A surface that mixes nonpolar helical side chains with polar loops poses a double problem: a binder must cover the greasy parts while replacing the hydrogen bonds that buried polar groups once made with water. Such a site, on a Type I restriction enzyme R protein N-terminal domain-containing protein from Gammaproteobacteria, was the target for a nanobody. All structures and outcomes described here were computed predictions, untested by experiment.

Target sequence: MAFSDYRKYTASELKKIFRVTIKNNEDLFSSFIPSGNDYAELQTSVIKMSSRLRLSKFDNEATRGNLLVARILWTASEVYNLGVFFEPLVNFQEQPPIILPHQLNGAYDGALSLDEIDLVSPIISIVEVKRSNLAEGLGQCLAEMYATLHIFQQEKVYGIITDGEVWEFLLLQDAVLSVDARNYYIKSVADIVDRIGYIAMLFTT

Starting nanobody: QVQLVESGGALVQPGGSLRLSCAASGFSLSGKLSRWYRQAPGKEREWVAGMIGKGGYTSYEDSVKGRFTISRDDARNTVYLQMNSLKPEDTAVYYCNVRYGGDYWGQGTQVTVSS

Predicted structure:
Amino acid sequence: MAFSDYRKYTASELKKIFRVTIKNNEDLFSSFIPSGNDYAELQTSVIKMSSRLRLSKFDNEATRGNLLVARILWTASEVYNLGVFFEPLVNFQEQPPIILPHQLNGAYDGALSLDEIDLVSPIISIVEVKRSNLAEGLGQCLAEMYATLHIFQQEKVYGIITDGEVWEFLLLQDAVLSVDARNYYIKSVADIVDRIGYIAMLFTT
Amino acid sequence: QVQLVESGGALVQPGGSLRLSCAASGFSLSGKLSRWYRQAPGKEREWVAGMIGKGGYTSYEDSVKGRFTISRDDARNTVYLQMNSLKPEDTAVYYCNVRYGGDYWGQGTQVTVSS
Repeated sequence: MAFSDYRKYTASELKKIFRVTIKNNEDLFSSFIPSGNDYAELQTSVIKMSSRLRLSKFDNEATRGNLLVARILWTASEVYNLGVFFEPLVNFQEQPPIILPHQLNGAYDGALSLDEIDLVSPIISIVEVKRSNLAEGLGQCLAEMYATLHIFQQEKVYGIITDGEVWEFLLLQDAVLSVDARNYYIKSVADIVDRIGYIAMLFTT
Repeated sequence: QVQLVESGGALVQPGGSLRLSCAASGFSLSGKLSRWYRQAPGKEREWVAGMIGKGGYTSYEDSVKGRFTISRDDARNTVYLQMNSLKPEDTAVYYCNVRYGGDYWGQGTQVTVSS
């Protein structure tokens, strides 16, 4: 299992492994403007589900992925005509330009593309689902973002690390991993869905 | 069969306005990535404006911000480019592009801004 093997590394180790700079406290959404779309049905659904999960023995990554994350990603795909792909198998068969301790293969938890049907470029974002500390998702998310740049021959890709309730956005471009200064929460699903739409627009040029 | 047809290109004086239309047939424009490009003589084709989503996110090349507006009419299945405060440097053939499984292009419409 190659992407998941990167979970064990600290941010300091990941900088050395992937030869990247990591910048936190960035404003990835400085030009963002809300769409004005009505998300009331989604908002009610995710709040109700979140409340039930807090009492459940089955509140795990898979449950959050299927009941919270998938609902939000599907709404974004309908509103912005995006392809949404769950657990796509990805294998980077070529030698990466740097020596890596593990292979770049496995399934992403999610991926978003401007193509509605096929997992083809441009891949606008990958999605990593975690149950606990979102920082534990950084290594796998970075490995998947890195693989995406090379497999799909892209200059940039966004990443999302989420437990379904808290959503964190990242950008990998020019050997810089930028972590957005703000987290977004399911108490306002518009903030999440519309940021996905904003990201999609950044790939339109 | 998928087809895009631009119209509305004309000769106009500097400071004038013009609205380009791109009518789609064979598929629905709603929500899809729609873009305008332009190509001046002897230059490479350049992106001008884009729109994605049913509620519509828009984006513009810096030289046209505040002067040009992309919009869409789902009932007419048509995307528009409203061009105000036109300048001689806006003279080009304007192309409509829509992503629907791949990129589809219109034939282009000529815009000429001259005294």

Numbering runs sequentially along each chain, not by an antibody scheme. In the starting complex, the binder's CDR2 loop laid Ile52, Tyr57 and Ser59 against the target's helical Met201, while its Lys54 made a backbone-to-backbone hydrogen bond with target Val79. Binder Leu33, Arg35 and Trp47 met Thr204 and Thr205 at the end of the target chain. Each mutation was made in, and judged against, the best design so far, called the reference.

Trial 1 changed glycine 31 to threonine in CDR1, where the glycine had only grazed target Tyr80 and Asn81. By the model, the variant was far more likely to bind, and it became the reference. Thr31 rested against target Val79, suggesting that a small branched side chain supplied contact surface that glycine lacked.

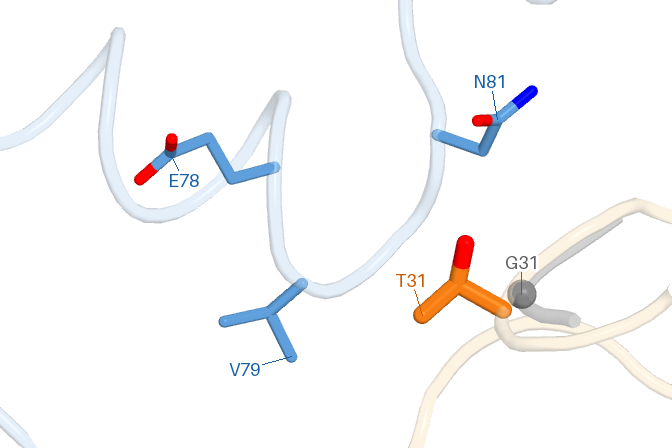
Glycine 31 to threonine near Glu78, Val79 and Asn81, with the old residue gray, the new orange and target residues blue. Here and below, any dashes link polar atoms that lie close in one sampled model; the text counts only contacts that most of the models share.

In trial 2, the mutation was arginine 35 to glutamine, at a CDR1 position that hydrogen-bonded to the backbone of target Thr204. Predicted binding became far less likely, and the reference stood. The variant could not be placed with confidence. Glutamine can donate hydrogen bonds too, so the missing property may have been reach or positive charge.

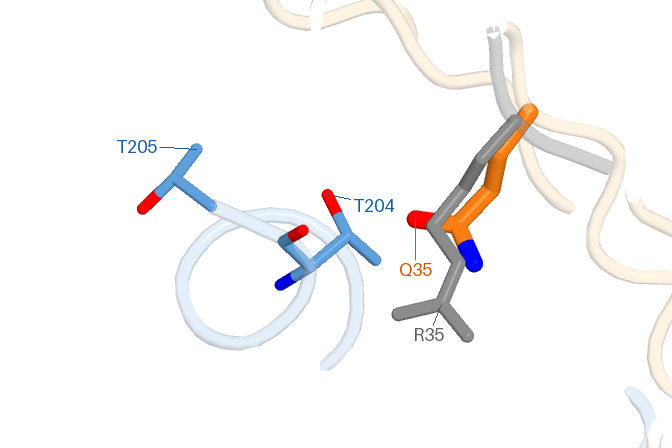
Arginine 35 to glutamine, with target Thr204 and Thr205.

Trial 3 took arginine 99 to asparagine in CDR3. The arginine had brushed target Leu114, Asp115 and Pro122. The model rated this design less likely to bind, and it was set aside. Asn99 kept no consistent contact with the target, perhaps because a short polar side chain offered little to the surface around Leu114.

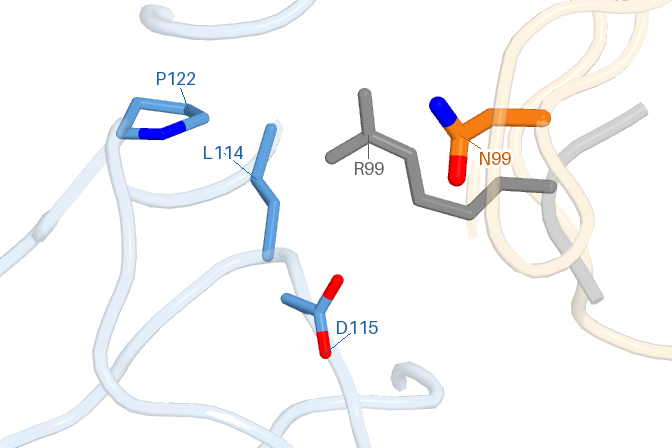
Arginine 99 to asparagine beside target Leu114, Asp115 and Pro122.

Leucine 33 to arginine, in trial 4, altered a CDR1 residue that lay against target Thr204. The modelled likelihood of binding fell, so leucine stayed. Arg33 touched target Leu114 and hydrogen-bonded to its backbone, while binder Arg99 gained a salt bridge to target Asp115. Target Thr204 gained packing from binder Arg35 but lost its contact with Ile52 and its hydrogen bond with Ser59. The disturbance around that threonine apparently outweighed the new polar interactions.

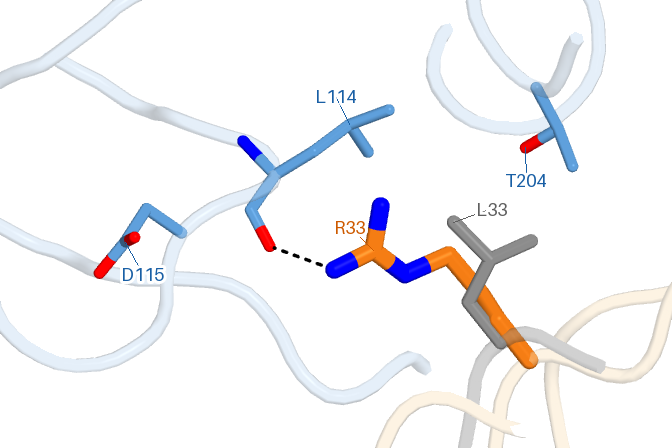
Leucine 33 to arginine, with target Leu114, Asp115 and Thr204.

Trial 5 changed tyrosine 57 to asparagine in CDR2. The tyrosine had hydrogen-bonded to the backbones of target Ile33 and Asp194 and nestled among Ser35, Tyr80, Gly197, Tyr198 and Met201. The variant was far less likely to bind in the model and was dropped. No reliable arrangement of the complex emerged. Asparagine presumably could neither fill the ring's space nor carry a polar group as far as the tyrosine hydroxyl.

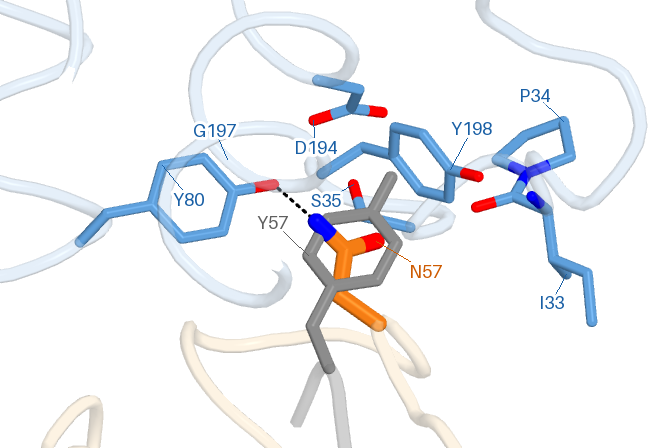
Tyrosine 57 to asparagine among target Ile33, Ser35, Tyr80, Asp194 and Tyr198.

Trial 6 mutated arginine 35 to phenylalanine, again replacing the binder's partner for the backbone of target Thr204. The model judged binding far less likely, and arginine was retained. The nanobody's placement was uncertain, but a rigid, uncharged ring seemed poorly matched to the polar end of the target chain.

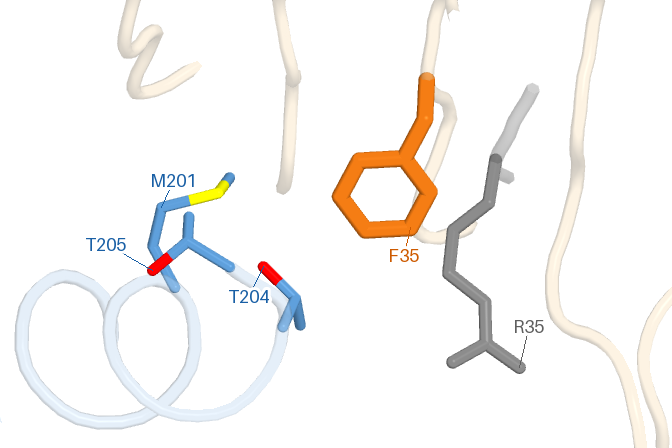
Arginine 35 to phenylalanine near target Met201, Thr204 and Thr205.

In trial 7, serine 59 to asparagine changed a CDR2 residue that touched target Met201 and hydrogen-bonded to Thr204. This design was more likely to bind, by the model, and took over as the reference. Asn59 kept the contact with Met201 but lacked the hydrogen bond, so the contacts did not explain the gain.

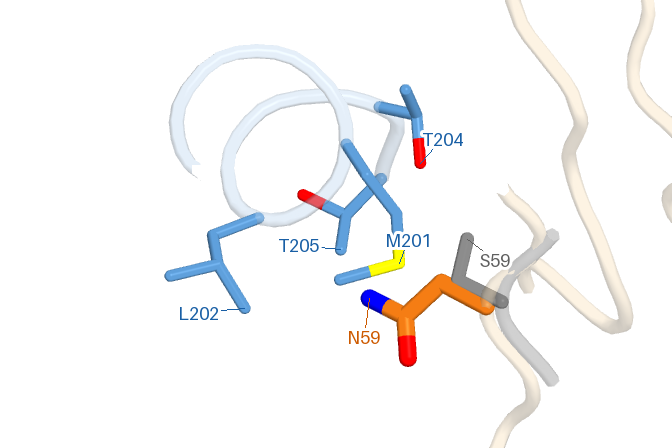
Serine 59 to asparagine, with target Met201, Leu202, Thr204 and Thr205.

Trial 8 changed isoleucine 52 to leucine in CDR2, where the side chain had fitted against target Ala200, Met201 and Thr204. Binding was predicted to be less likely, and the mutation was discarded. Leu52 still met Ala200 and Met201 but no longer Thr204. Since the two residues are isomers, the loss pointed to shape: moving the branch one carbon outward probably loosened the fit.

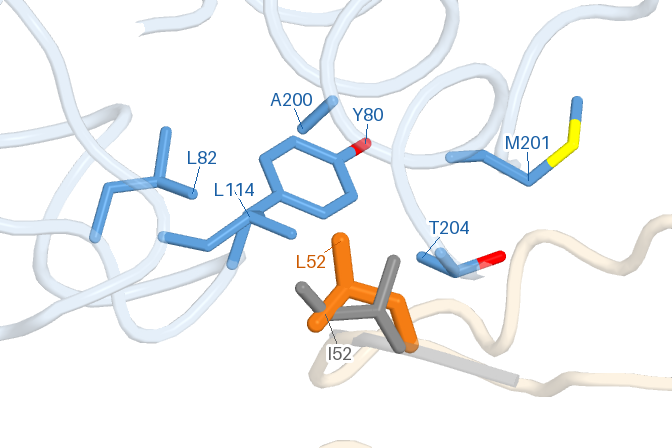
Isoleucine 52 to leucine among target Tyr80, Ala200, Met201 and Thr204.

Glycine 53 to valine followed in trial 9, at a CDR2 position in marginal contact with target Val79 and Tyr80. The model made this variant far less likely to bind, leaving the reference in place. It gave no trustworthy binding geometry. Glycine fits tight spaces and adopts backbone angles that branched residues resist, and either property could have mattered.

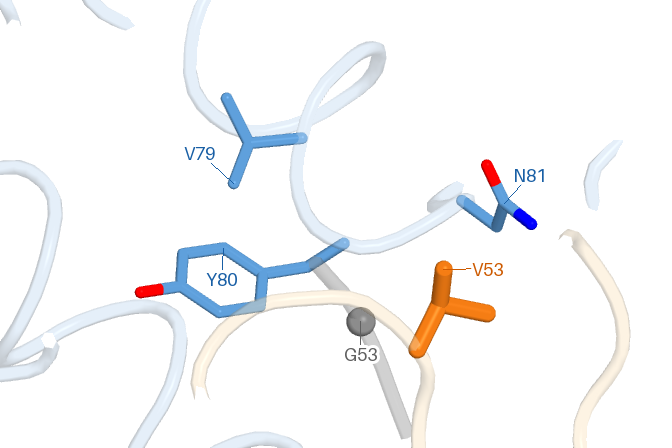
Glycine 53 to valine beside target Val79, Tyr80 and Asn81.

Trial 10 changed glycine 50 to serine, also in CDR2, where the glycine had scarcely reached target Thr204. The predicted likelihood of binding rose, and Ser50 joined Thr31 and Asn59 in the reference. The serine sat against Thr204 and hydrogen-bonded to both its backbone and its side chain; elsewhere, binder Arg99 gained a salt bridge with target Asp115. A small hydroxyl-bearing residue seemed to satisfy the threonine's polar groups without crowding them.

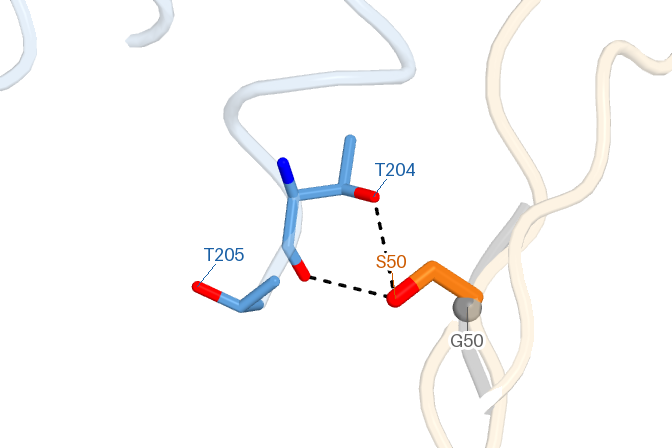
Glycine 50 to serine, with target Thr204 and Thr205.

In trial 11, arginine 99 to leucine replaced the CDR3 residue now paired with target Asp115. By the model, the variant was about as likely to bind as the reference, which was kept. Leu99 leaned on target Leu114, and this nonpolar contact may have offset the lost salt bridge. Asparagine, tried in an earlier reference, had provided neither interaction.

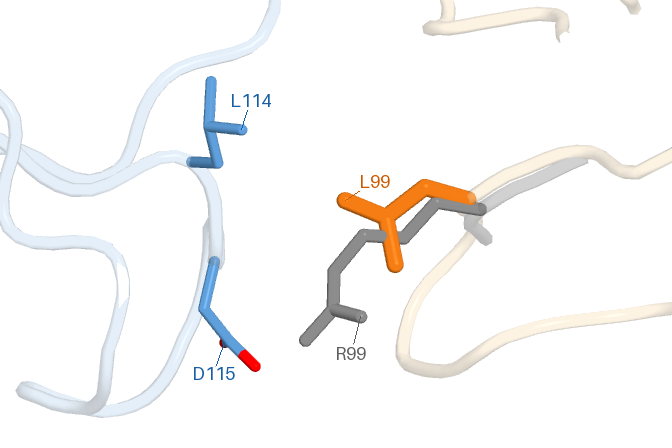
Arginine 99 to leucine near target Leu114 and Asp115.

Trial 12 mutated glycine 53 to isoleucine, where the binder skimmed target Val79 and Tyr80. The computed chance of binding dropped sharply, and glycine remained. Ile53 found no lasting partner. Although binder Ile52 gained contacts with target Tyr80 and Ala200, binder Lys54 lost its backbone hydrogen bond to Val79, and the salt bridge from binder Arg99 disappeared. The added bulk probably displaced the loop.

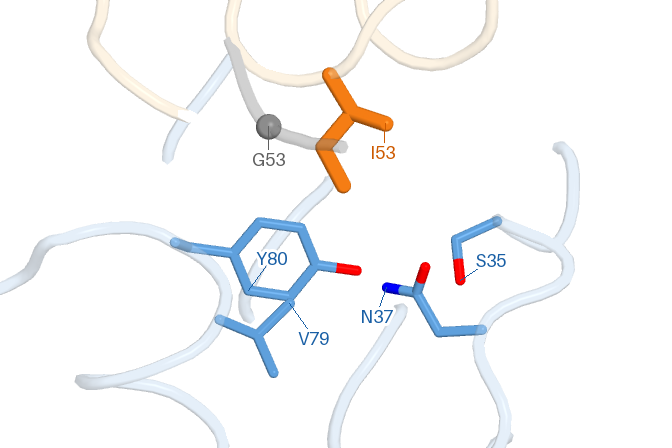
Glycine 53 to isoleucine near target Ser35, Asn37, Val79 and Tyr80, with the old binder laid onto the new pose.

Serine 50 to phenylalanine, in trial 13, exchanged the binder residue that made two hydrogen bonds to target Thr204. The result was far less likely to bind, according to the model, and was not carried forward. No dependable complex was predicted. The ring removed the hydroxyl and was probably too large for a space that had accommodated glycine and serine.

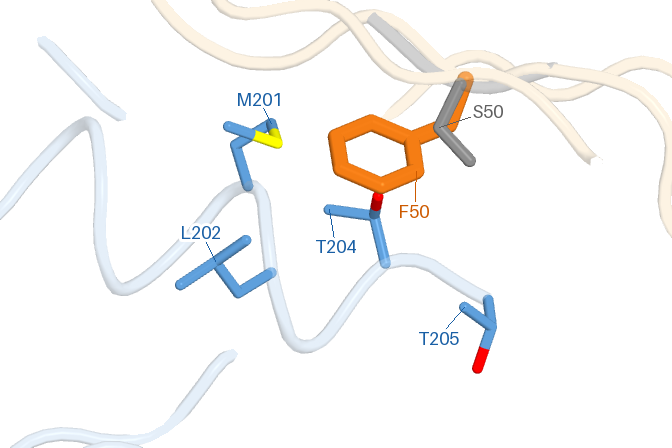
Serine 50 to phenylalanine, laid onto the earlier design's pose, with target Met201, Leu202, Thr204 and Thr205.

Trial 14 changed isoleucine 52 to methionine; in this reference the isoleucine contacted target Met201 and Thr204. Modelled binding became far less likely, so isoleucine stayed. Met52 reached target Tyr80, Ala200 and Met201 but, like leucine, missed Thr204. A longer, more flexible chain apparently could not substitute for a compact branched one, despite its new neighbours.

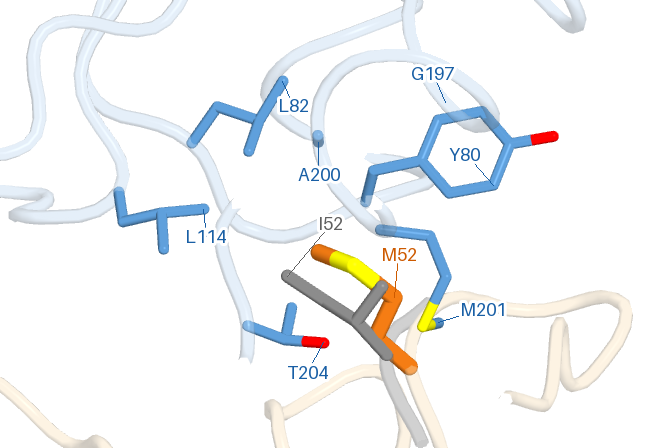
Isoleucine 52 to methionine among target Tyr80, Ala200, Met201 and Thr204.

In trial 15, isoleucine 52 to glutamate altered the same contact with target Met201 and Thr204. The model found the variant far less likely to bind, and the reference held. Its position on the target was unresolved. Burying a carboxylate against a largely nonpolar patch would be expected to cost hydration with little in return.

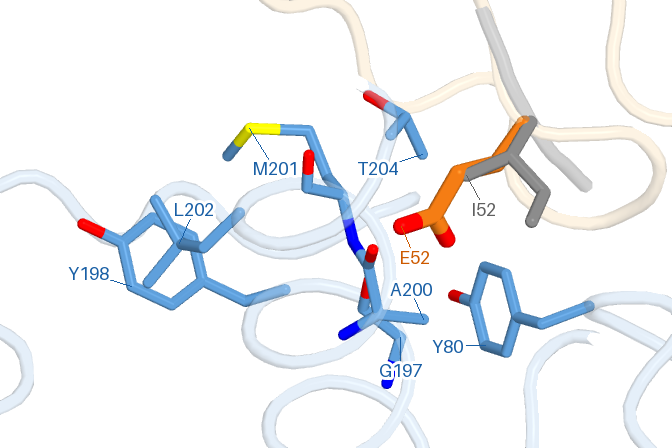
Isoleucine 52 to glutamate, laid onto the earlier design's pose, near target Tyr80, Ala200, Met201 and Thr204.

Trial 16 took glycine 53 to threonine, at the binder's glancing contact with target Val79 and Tyr80. This design was rated far less likely to bind by the model and was set aside. Thr53 touched Tyr80, but binder Lys54 and Arg99 lost their backbone hydrogen bond and salt bridge, respectively. Polar and nonpolar replacements had thus fared alike, implicating size or backbone strain, though all were branched at the beta carbon.

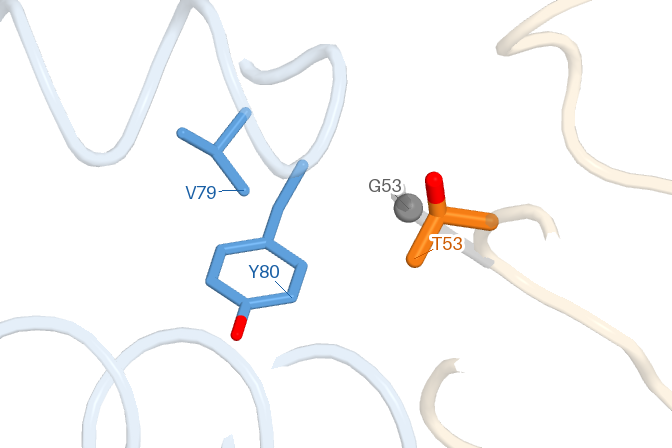
Glycine 53 to threonine beside target Val79 and Tyr80.

Isoleucine 52 to threonine, in trial 17, put another beta-branched residue at the position facing target Met201 and Thr204. The predicted likelihood of binding fell steeply, and the reference was unchanged. The model settled on no convincing placement. Branching alone was seemingly insufficient without isoleucine's nonpolar volume.

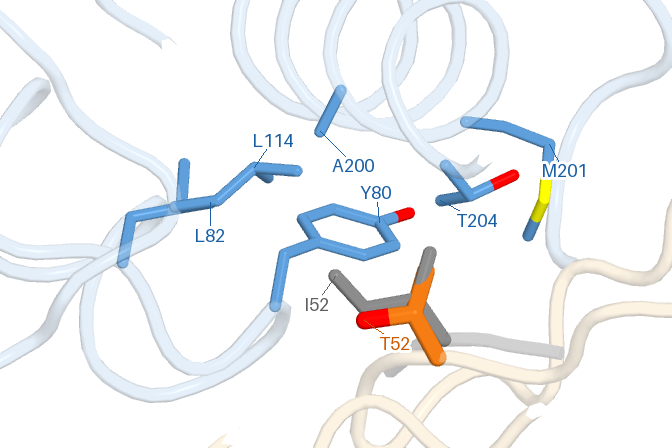
Isoleucine 52 to threonine, with target Tyr80, Ala200, Met201 and Thr204.

Trial 18 changed arginine 35 to lysine. By then the binder's arginine made only light contact with target Thr204 and Thr205. The model put the likelihood of binding at about the same level, and the reference was kept. Lys35 touched those threonines just as lightly, while binder Ile52 gained contact with target Tyr80 and binder Arg99 lost its salt bridge. A long cationic side chain appeared sufficient, although glutamine and phenylalanine had been tested in an earlier reference.

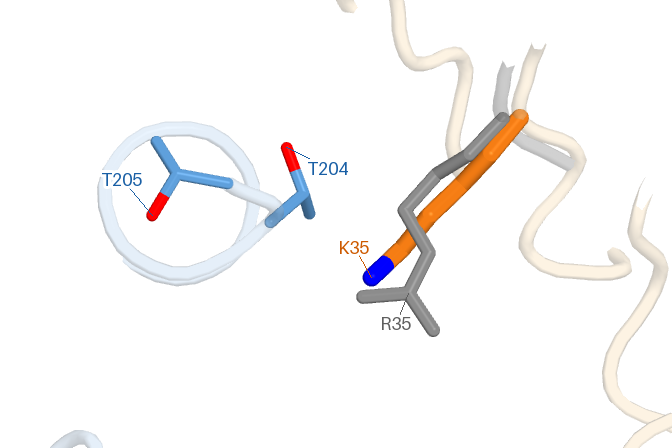
Arginine 35 to lysine near target Thr204 and Thr205.

The best design overall combined glycine 31 to threonine, glycine 50 to serine and serine 59 to asparagine. By the model, it was far more likely to bind than the starting nanobody.

Final sequence: QVQLVESGGALVQPGGSLRLSCAASGFSLSTKLSRWYRQAPGKEREWVASMIGKGGYTNYEDSVKGRFTISRDDARNTVYLQMNSLKPEDTAVYYCNVRYGGDYWGQGTQVTVSS

Its interface was predicted with confidence. Binder Thr31 now hydrogen-bonded to target Asn81, and two framework residues engaged target Thr205: Tyr37 by a hydrogen bond to its backbone, and Trp47 by packing.

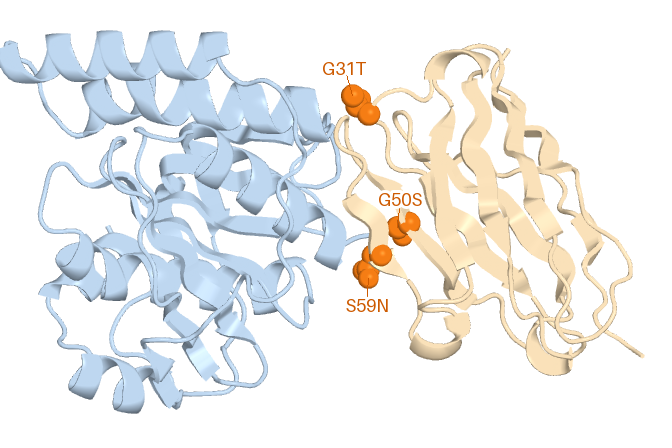
The whole final complex, with the target pale blue, the binder pale orange and side chains that differ from the start as orange spheres.

Against this target, the predictions favored an interface carried mainly by CDR2. They called for tyrosine at binder position 57, combining broad packing with hydrogen bonds to the target backbone, and isoleucine at 52, shaped to meet both Met201 and Thr204 of the target. Glycine was preferred at 53, probably because it allowed the neighbouring backbone to pair with target Val79. Around this core, small polar residues did best: threonine at 31, serine at 50 and asparagine at 59. Position 35 favored a long, positively charged side chain, position 33 preferred leucine to arginine, and position 99 accepted either arginine or leucine.

The predictions disfavored branched side chains at binder position 53, an aromatic ring at 35 or 50, short amides at 35, 57 or 99, and every tested change of shape or polarity at 52. New contacts did not make up for disturbing the fit around target Thr204 or the backbone pairing with target Val79.